Client: The target is an EfeO-type cupredoxin-like domain-containing protein: MVKRALAIAGLALSLTMTQALLAASAWAETPTFTLTFKEDGTFEPQRLEVPAGRFKINLINESKVPVEFESLPLRKEKVLGPGLSSFLVFKISKPGEYPFFDDFHQSVKGTLVVKPAQ

The starting nanobody is: QVQLQESGGGLEQPGGSLRLSCATSGVIGIFKRQGWYRQAPGKQRELVATFLSDGSALYADFVEGRFTISRDNAKNTVYLQMNGLRPEDTAVYYCHAKYIDLVLGLPAHYWGQGTQVTVSS

Folding the sequences together gives this model.
Amino acid sequence: MVKRALAIAGLALSLTMTQALLAASAWAETPTFTLTFKEDGTFEPQRLEVPAGRFKINLINESKVPVEFESLPLRKEKVLGPGLSSFLVFKISKPGEYPFFDDFHQSVKGTLVVKPAQ
Amino acid sequence: QVQLQESGGGLEQPGGSLRLSCATSGVIGIFKRQGWYRQAPGKQRELVATFLSDGSALYADFVEGRFTISRDNAKNTVYLQMNGLRPEDTAVYYCHAKYIDLVLGLPAHYWGQGTQVTVSS
Repeated sequence: MVKRALAIAGLALSLTMTQALLAASAWAETPTFTLTFKEDGTFEPQRLEVPAGRFKINLINESKVPVEFESLPLRKEKVLGPGLSSFLVFKISKPGEYPFFDDFHQSVKGTLVVKPAQ
Repeated sequence: QVQLQESGGGLEQPGGSLRLSCATSGVIGIFKRQGWYRQAPGKQRELVATFLSDGSALYADFVEGRFTISRDNAKNTVYLQMNGLRPEDTAVYYCHAKYIDLVLGLPAHYWGQGTQVTVSS
């Protein structure tokens, strides 16, 4: 009786700790995505899917020329010098498609696709 | 309307120096960036250096520390100090500015007429 009760209590405590650790991990994590500006003057991906809410986009310039992430509806921009990396943090509650472009290669256009959260 | 007037181009020897000036007038907008581009015969126009909206400066890799962008806000003038000139620096140099137009809320780009820089071979 006592040995079985201790084993059951030990298993229940282990499951509770596991659930708490998973929950803490989920709350601490900011969804992070990558946009890469390539040597040929394009960027990848051209359609970047992200969840609504707070998220981070890492910006990587693999080219030898300046590049820019620029979105007029989001009022966001970041210029990167040759070979540099940076990031932008977003807080977007409304799902939808938000255009962006590289102001140094203006014919190259992309879309930030904001999906409903969950 | 923004107007940009360049001066200071000319002929120089390799290793020589020039200082380009770009006076700005008629500003009606939110400043985003201002700097210099160049275009050599048969090539596309390329960025040389620019001030960004946060006051930092960005240089193209080919500058290799030889050029310095600066400004005098009292004169609304941006400068490009060009040292260690090489024959491959021969080009027309254009002043460029980007502002947000307050009426339309959209970016607008402005260009000077260009000033010739020639470095003898």

Consultant: The structures and binding effects we discuss are all computed predictions, not measurements.

Client: With each chain numbered sequentially, the first design puts L102Y in the binder's CDR3, where the leucine has no stable target contact. What happens?

Consultant: Predicted binding is essentially unchanged. The tyrosine finds no lasting partner either, so the starting nanobody remains our template, the best design so far.

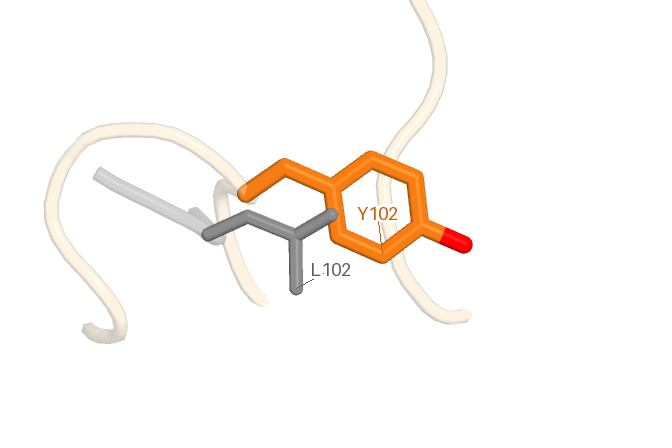
Binder L102Y, with the old side chain gray and the new one orange; target residues, otherwise blue, are too distant to be drawn. These views use one predicted model apiece and draw its polar contacts as dashes; the description keeps to bonds found in a majority of the models.

Client: What about L52W/Y59W/K98Q? In CDR2, L52 rests on target V79 and Y59 grazes target P82. In CDR3, K98 forms salt bridges with target E68, E70, E77 and D103.

Consultant: The modelled interface deteriorates sharply, leaving no reliable placement for the binder. Losing the charge facing that acidic cluster is a plausible cause, but the bulky tryptophans could also contribute.

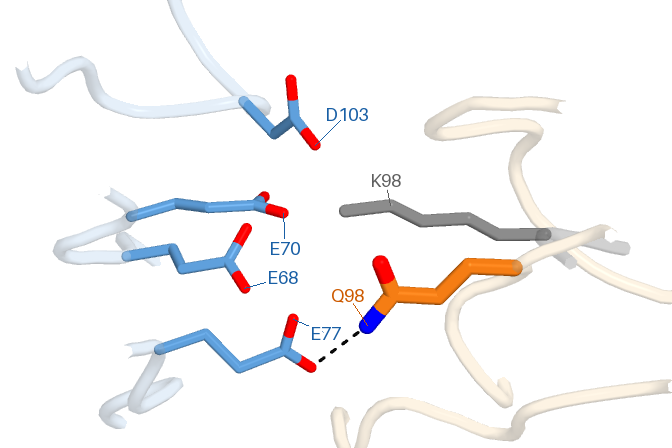
Binder K98Q with target E68, E70, E77 and D103.

Client: Next is K32R/I100V/A108L. K32 in CDR1 makes a salt bridge with target E77, while I100 and A108 in CDR3 have no consistent contacts.

Consultant: This design is superior by the score and becomes the template. R32 keeps the bridge and also packs against E77, while V100 and L108 remain unengaged. Arginine's broad charged end may help, but no single substitution can take the credit.

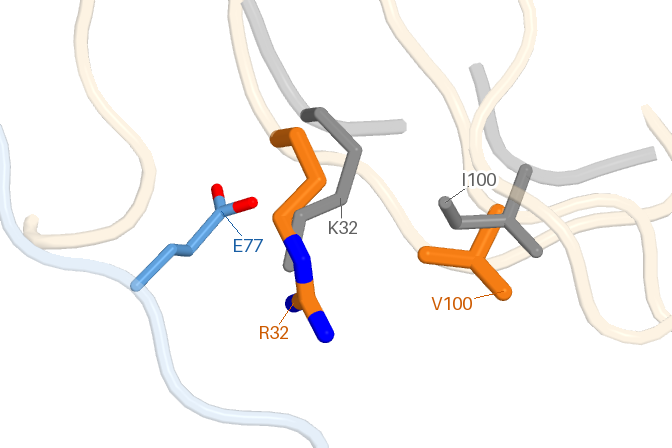
Binder K32R and I100V with target E77.

Client: And K98R/P107M/H109S, all in CDR3? K98 pairs with the acidic cluster, P107 lies against target L72, and H109 hydrogen-bonds to target D103.

Consultant: Predicted binding is greatly reduced, and no dependable pose emerges. Arginine preserves the charge, so a positive residue at 98 is not enough in this combination. Its shape could be at fault, as could either accompanying substitution.

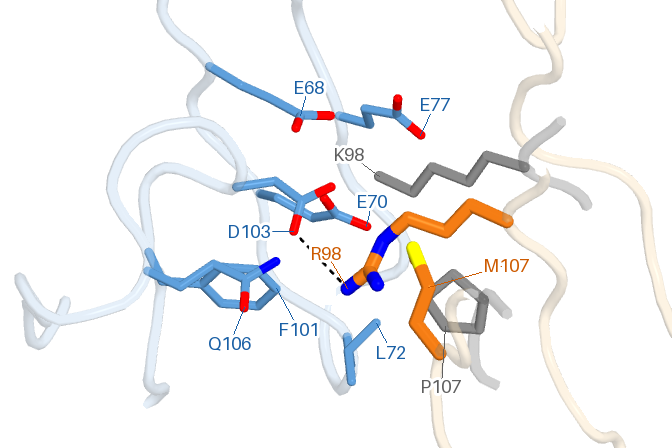
Binder K98R and P107M with target E68, E70, L72, E77, F101, D103 and Q106.

Client: How does L52P fare, replacing the CDR2 leucine that sits on target V79?

Consultant: It is predicted to be deleterious. Proline still touches V79, and binder L58 joins it there, so the contacts don't explain the decline. Proline's restricted backbone may suit the loop poorly.

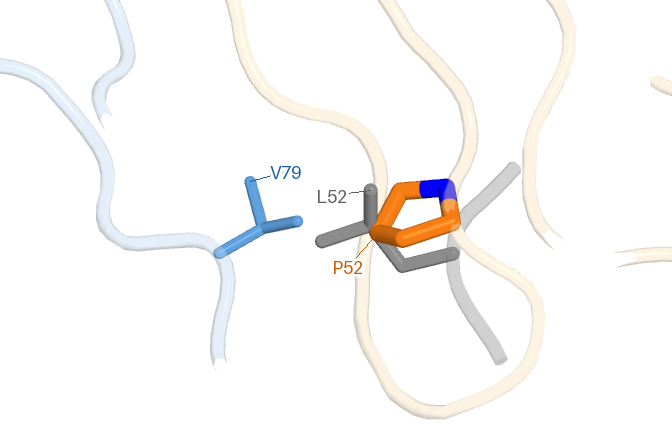
Binder L52P with target V79.

Client: H109N changes the histidine that hydrogen-bonds to target D103. What follows?

Consultant: The modelled interface deteriorates. Asparagine keeps a hydrogen bond to D103, but binder R32 loses its packing against target E77. Histidine therefore seems to offer something beyond that bond, perhaps through the shape of its ring.

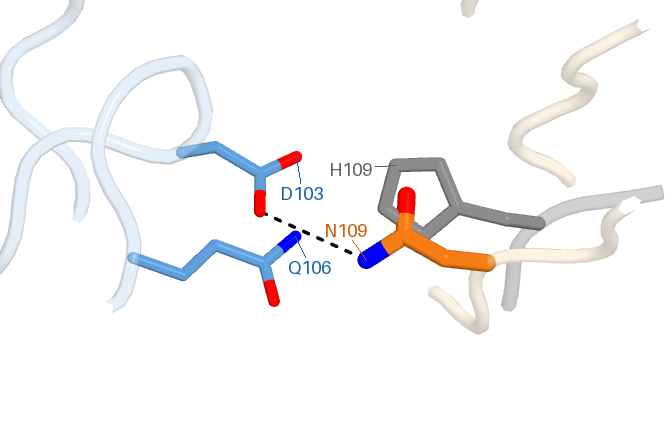
Binder H109N with target D103 and Q106.

Client: Suppose L102Y goes into the present template, which carries K32R/I100V/A108L. The leucine still lacks a steady partner.

Consultant: Predicted binding is improved, and Y102 is carried forward. It packs against target L72 and R75. Binder V100 also reaches L72, P107 shifts from L72 to target F101, and K98 packs against target D103. An aromatic ring suits both leucine and the long arginine side chain. Since L102Y is neutral in the starting nanobody, the intervening substitutions probably let CDR3 settle differently.

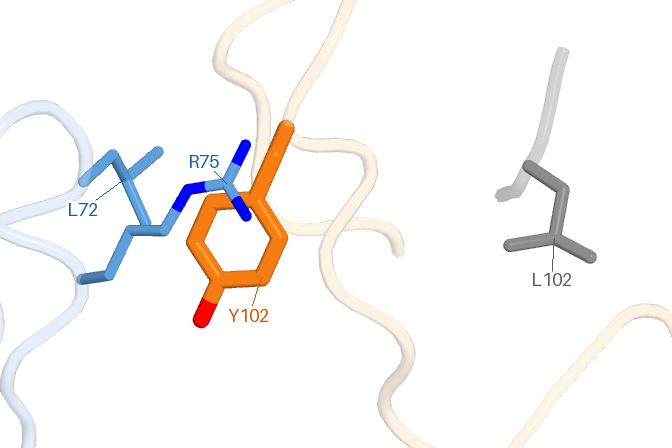
Binder L102Y with target L72 and R75, the old binder overlaid on the new pose.

Client: What does R33D do? This CDR1 arginine forms salt bridges with target E68 and D103 and leans on target F104.

Consultant: It is predicted to be strongly deleterious, and the binder can no longer be placed with confidence. Aspartate probably repels the acids that arginine pairs with, and offers little surface to F104.

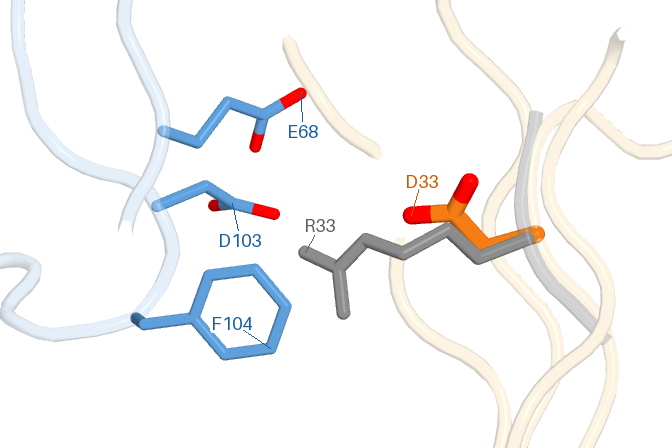
Binder R33D with target E68, D103 and F104, the variant overlaid on the earlier design's pose.

Client: Then K98H, at the lysine bridging target E68, E70, E77 and D103?

Consultant: That design is far inferior by the score, with no trustworthy pose. Histidine is shorter and mostly uncharged at neutral pH, so it likely cannot balance the clustered acids.

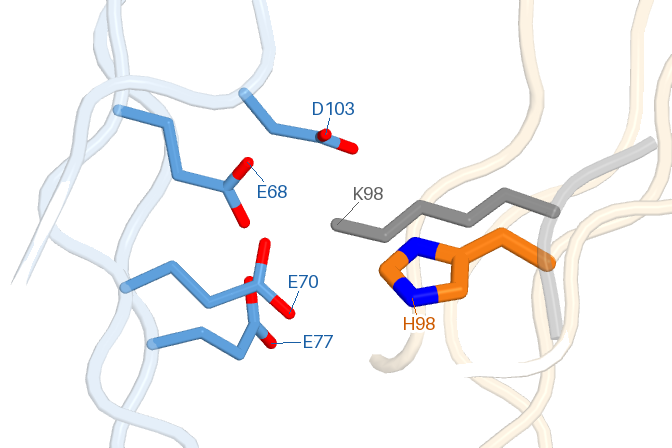
Binder K98H with target E68, E70, E77 and D103.

Client: Consider I28T/V100I/Y102L. I28 in CDR1 has no regular contact, V100 touches target L72, and Y102 lies on target L72 and R75.

Consultant: Predicted binding is reduced. None of the new residues holds a contact, binder P107 returns from target F101 to L72, and K98 loses its packing on target D103. The arrangement that accompanies the tyrosine appears undone, though the three effects cannot be separated.

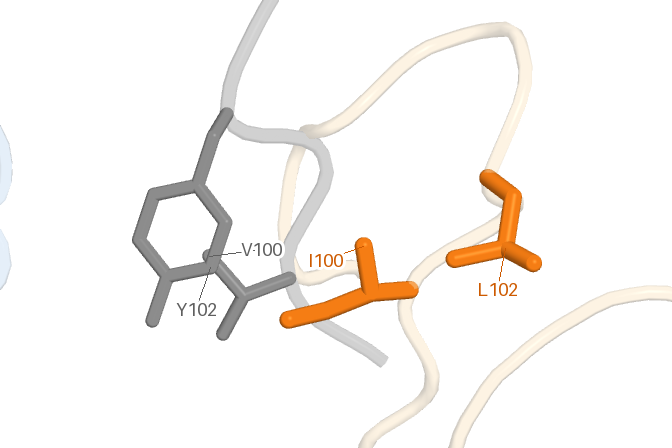
Binder Y102L and V100I, the old binder overlaid on the new pose, with no target residue near enough to draw.

Client: What if R32K restores the original lysine? The arginine both packs against target E77 and forms a salt bridge with it.

Consultant: The substitution is predicted to be neutral, and the template keeps R32. Lysine only brushes E77, which suggests that a close contact from position 32 matters little in this template.

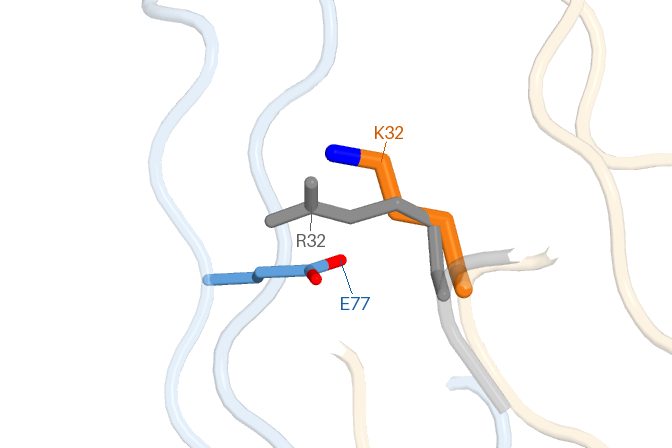
Binder R32K with target E77.

Client: Y102H exchanges the ring lying against target L72 and R75 for another. How does it compare?

Consultant: The modelled interface deteriorates markedly. Histidine makes no persistent contact, binder V100 loses target L72, and P107 moves from target F101 back to L72. The smaller, more polar ring apparently cannot support the loop's packing as tyrosine does.

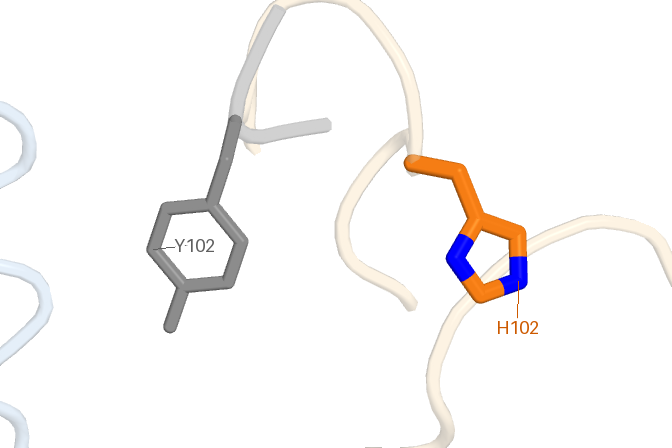
Binder Y102H, the old binder overlaid on the new pose, with no target residue near enough to draw.

Client: And K98Q by itself, at the lysine facing the target's acidic cluster?

Consultant: Predicted binding is severely reduced, and no convincing pose remains. Glutamine is fairly long and can donate hydrogen bonds, so the missing charge is the likely problem. The loss requires no accompanying tryptophans here.

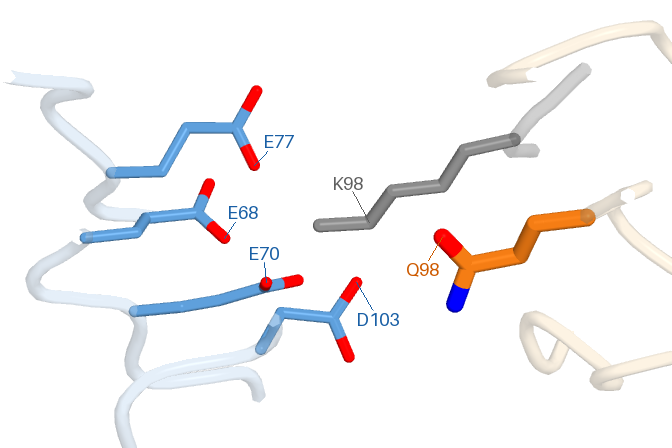
Binder K98Q with target E68, E70, E77 and D103.

Client: V100T puts a hydroxyl where the valine touches target L72. What is the effect?

Consultant: The design is about level by the score, so V100 stays. Threonine trades L72 for packing and a hydrogen bond with target E77, and the gain may simply offset the loss.

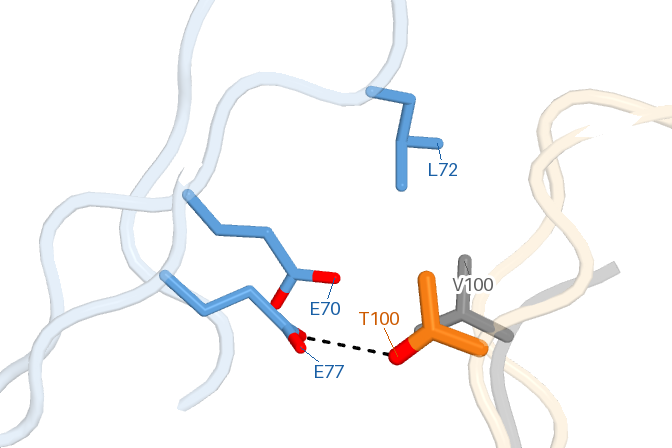
Binder V100T with target E70, L72 and E77.

Client: How about G105L in CDR3, where glycine only skims target L72?

Consultant: The modelled interface improves, making this the template. Leucine packs against target L72 and P73, probably covering a nonpolar stretch of loop that glycine leaves exposed. Binder R32 gives up its packing on target E77 but retains the salt bridge.

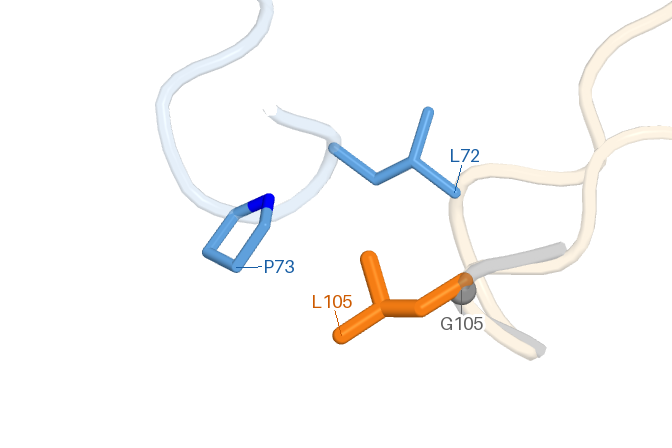
Binder G105L with target L72 and P73.

Client: Now take R32K/V100M/H109D. R32 pairs with target E77, V100 rests on target L72, and H109 hydrogen-bonds to target D103 and Q106.

Consultant: Together they are predicted to be highly deleterious, with no credible pose. I suspect repulsion between the new aspartate and target D103, since R32K alone is neutral in an earlier template. The longer methionine could also be responsible.

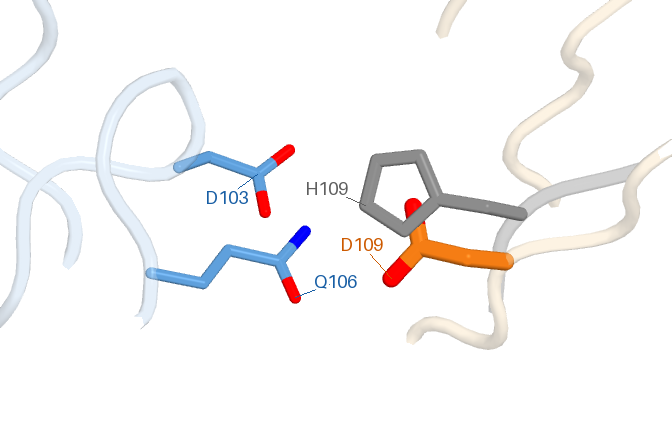
Binder H109D with target D103 and Q106.

Client: What comes of L105V, at the leucine spanning target L72 and P73?

Consultant: It is inferior by the score. Valine keeps L72 but loses P73, suggesting that this position needs reach as well as nonpolar character.

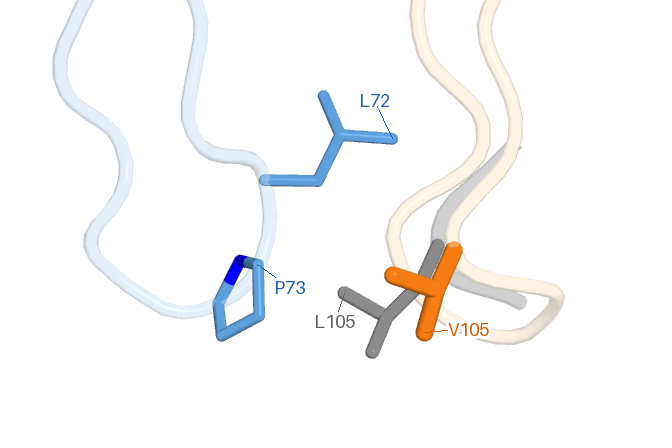
Binder L105V with target L72 and P73.

Client: And L58G in CDR2, where the leucine sits against target P66?

Consultant: Predicted binding is much reduced. Glycine holds no contact, and new packing between binder framework L47 and target F104 does not compensate. Lost nonpolar contact and a looser backbone are both plausible causes.

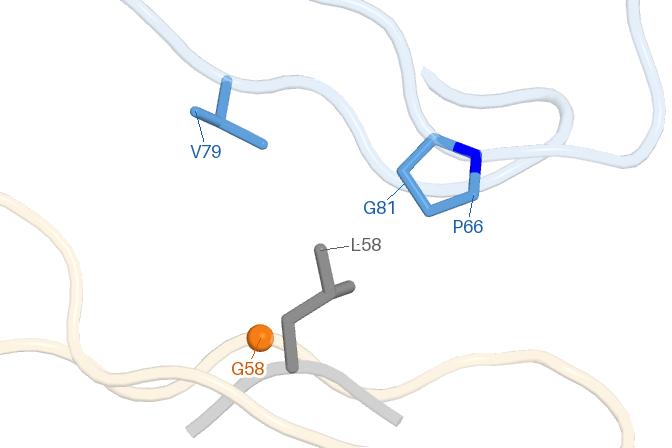
Binder L58G with target P66, V79 and G81.

Client: Which design is best overall?

Consultant: The template carrying K32R/I100V/L102Y/G105L/A108L. It is far superior to the starting nanobody by the score, and its interface is predicted with confidence: QVQLQESGGGLEQPGGSLRLSCATSGVIGIFRRQGWYRQAPGKQRELVATFLSDGSALYADFVEGRFTISRDNAKNTVYLQMNGLRPEDTAVYYCHAKYVDYVLLLPLHYWGQGTQVTVSS

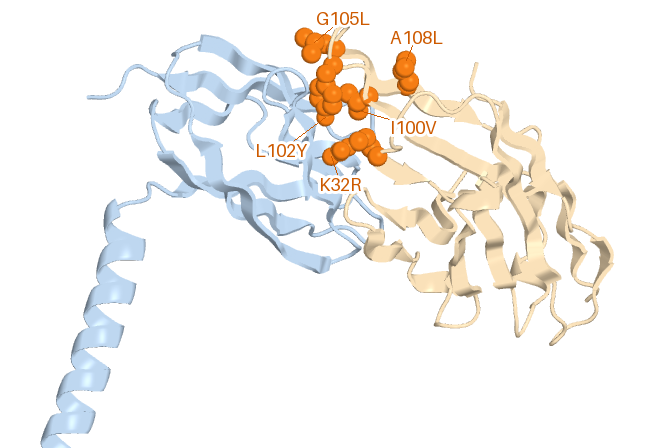
The whole final complex, with the target pale blue, the binder pale orange and side chains that differ from the start as orange spheres.

Client: So what does this target want from a binder?

Consultant: The predictions favor positive side chains facing its acidic cluster. In the best design, binder K98 bridges target E68, E70 and D103, while R33 bridges E68 and D103 and packs against target F104. Binder H109 adds hydrogen bonds to target D103 and Q106 and is preferred over asparagine.

They also favor packing around target L72. That means tyrosine at binder 102, which also meets target R75 when the surrounding sequence allows, and leucine at 105, long enough to reach target P73. In CDR2, leucines at 52 and 58 suit target V79 and P66. Other binder positions are more forgiving: 32 accepts arginine or lysine, and 100 accepts valine or threonine.

The predictions argue against uncharged residues at binder 98, and against an acid at 33 or, less certainly, at 109. Histidine at 102, a shorter side chain at 105, proline at 52 and glycine at 58 are also disfavored.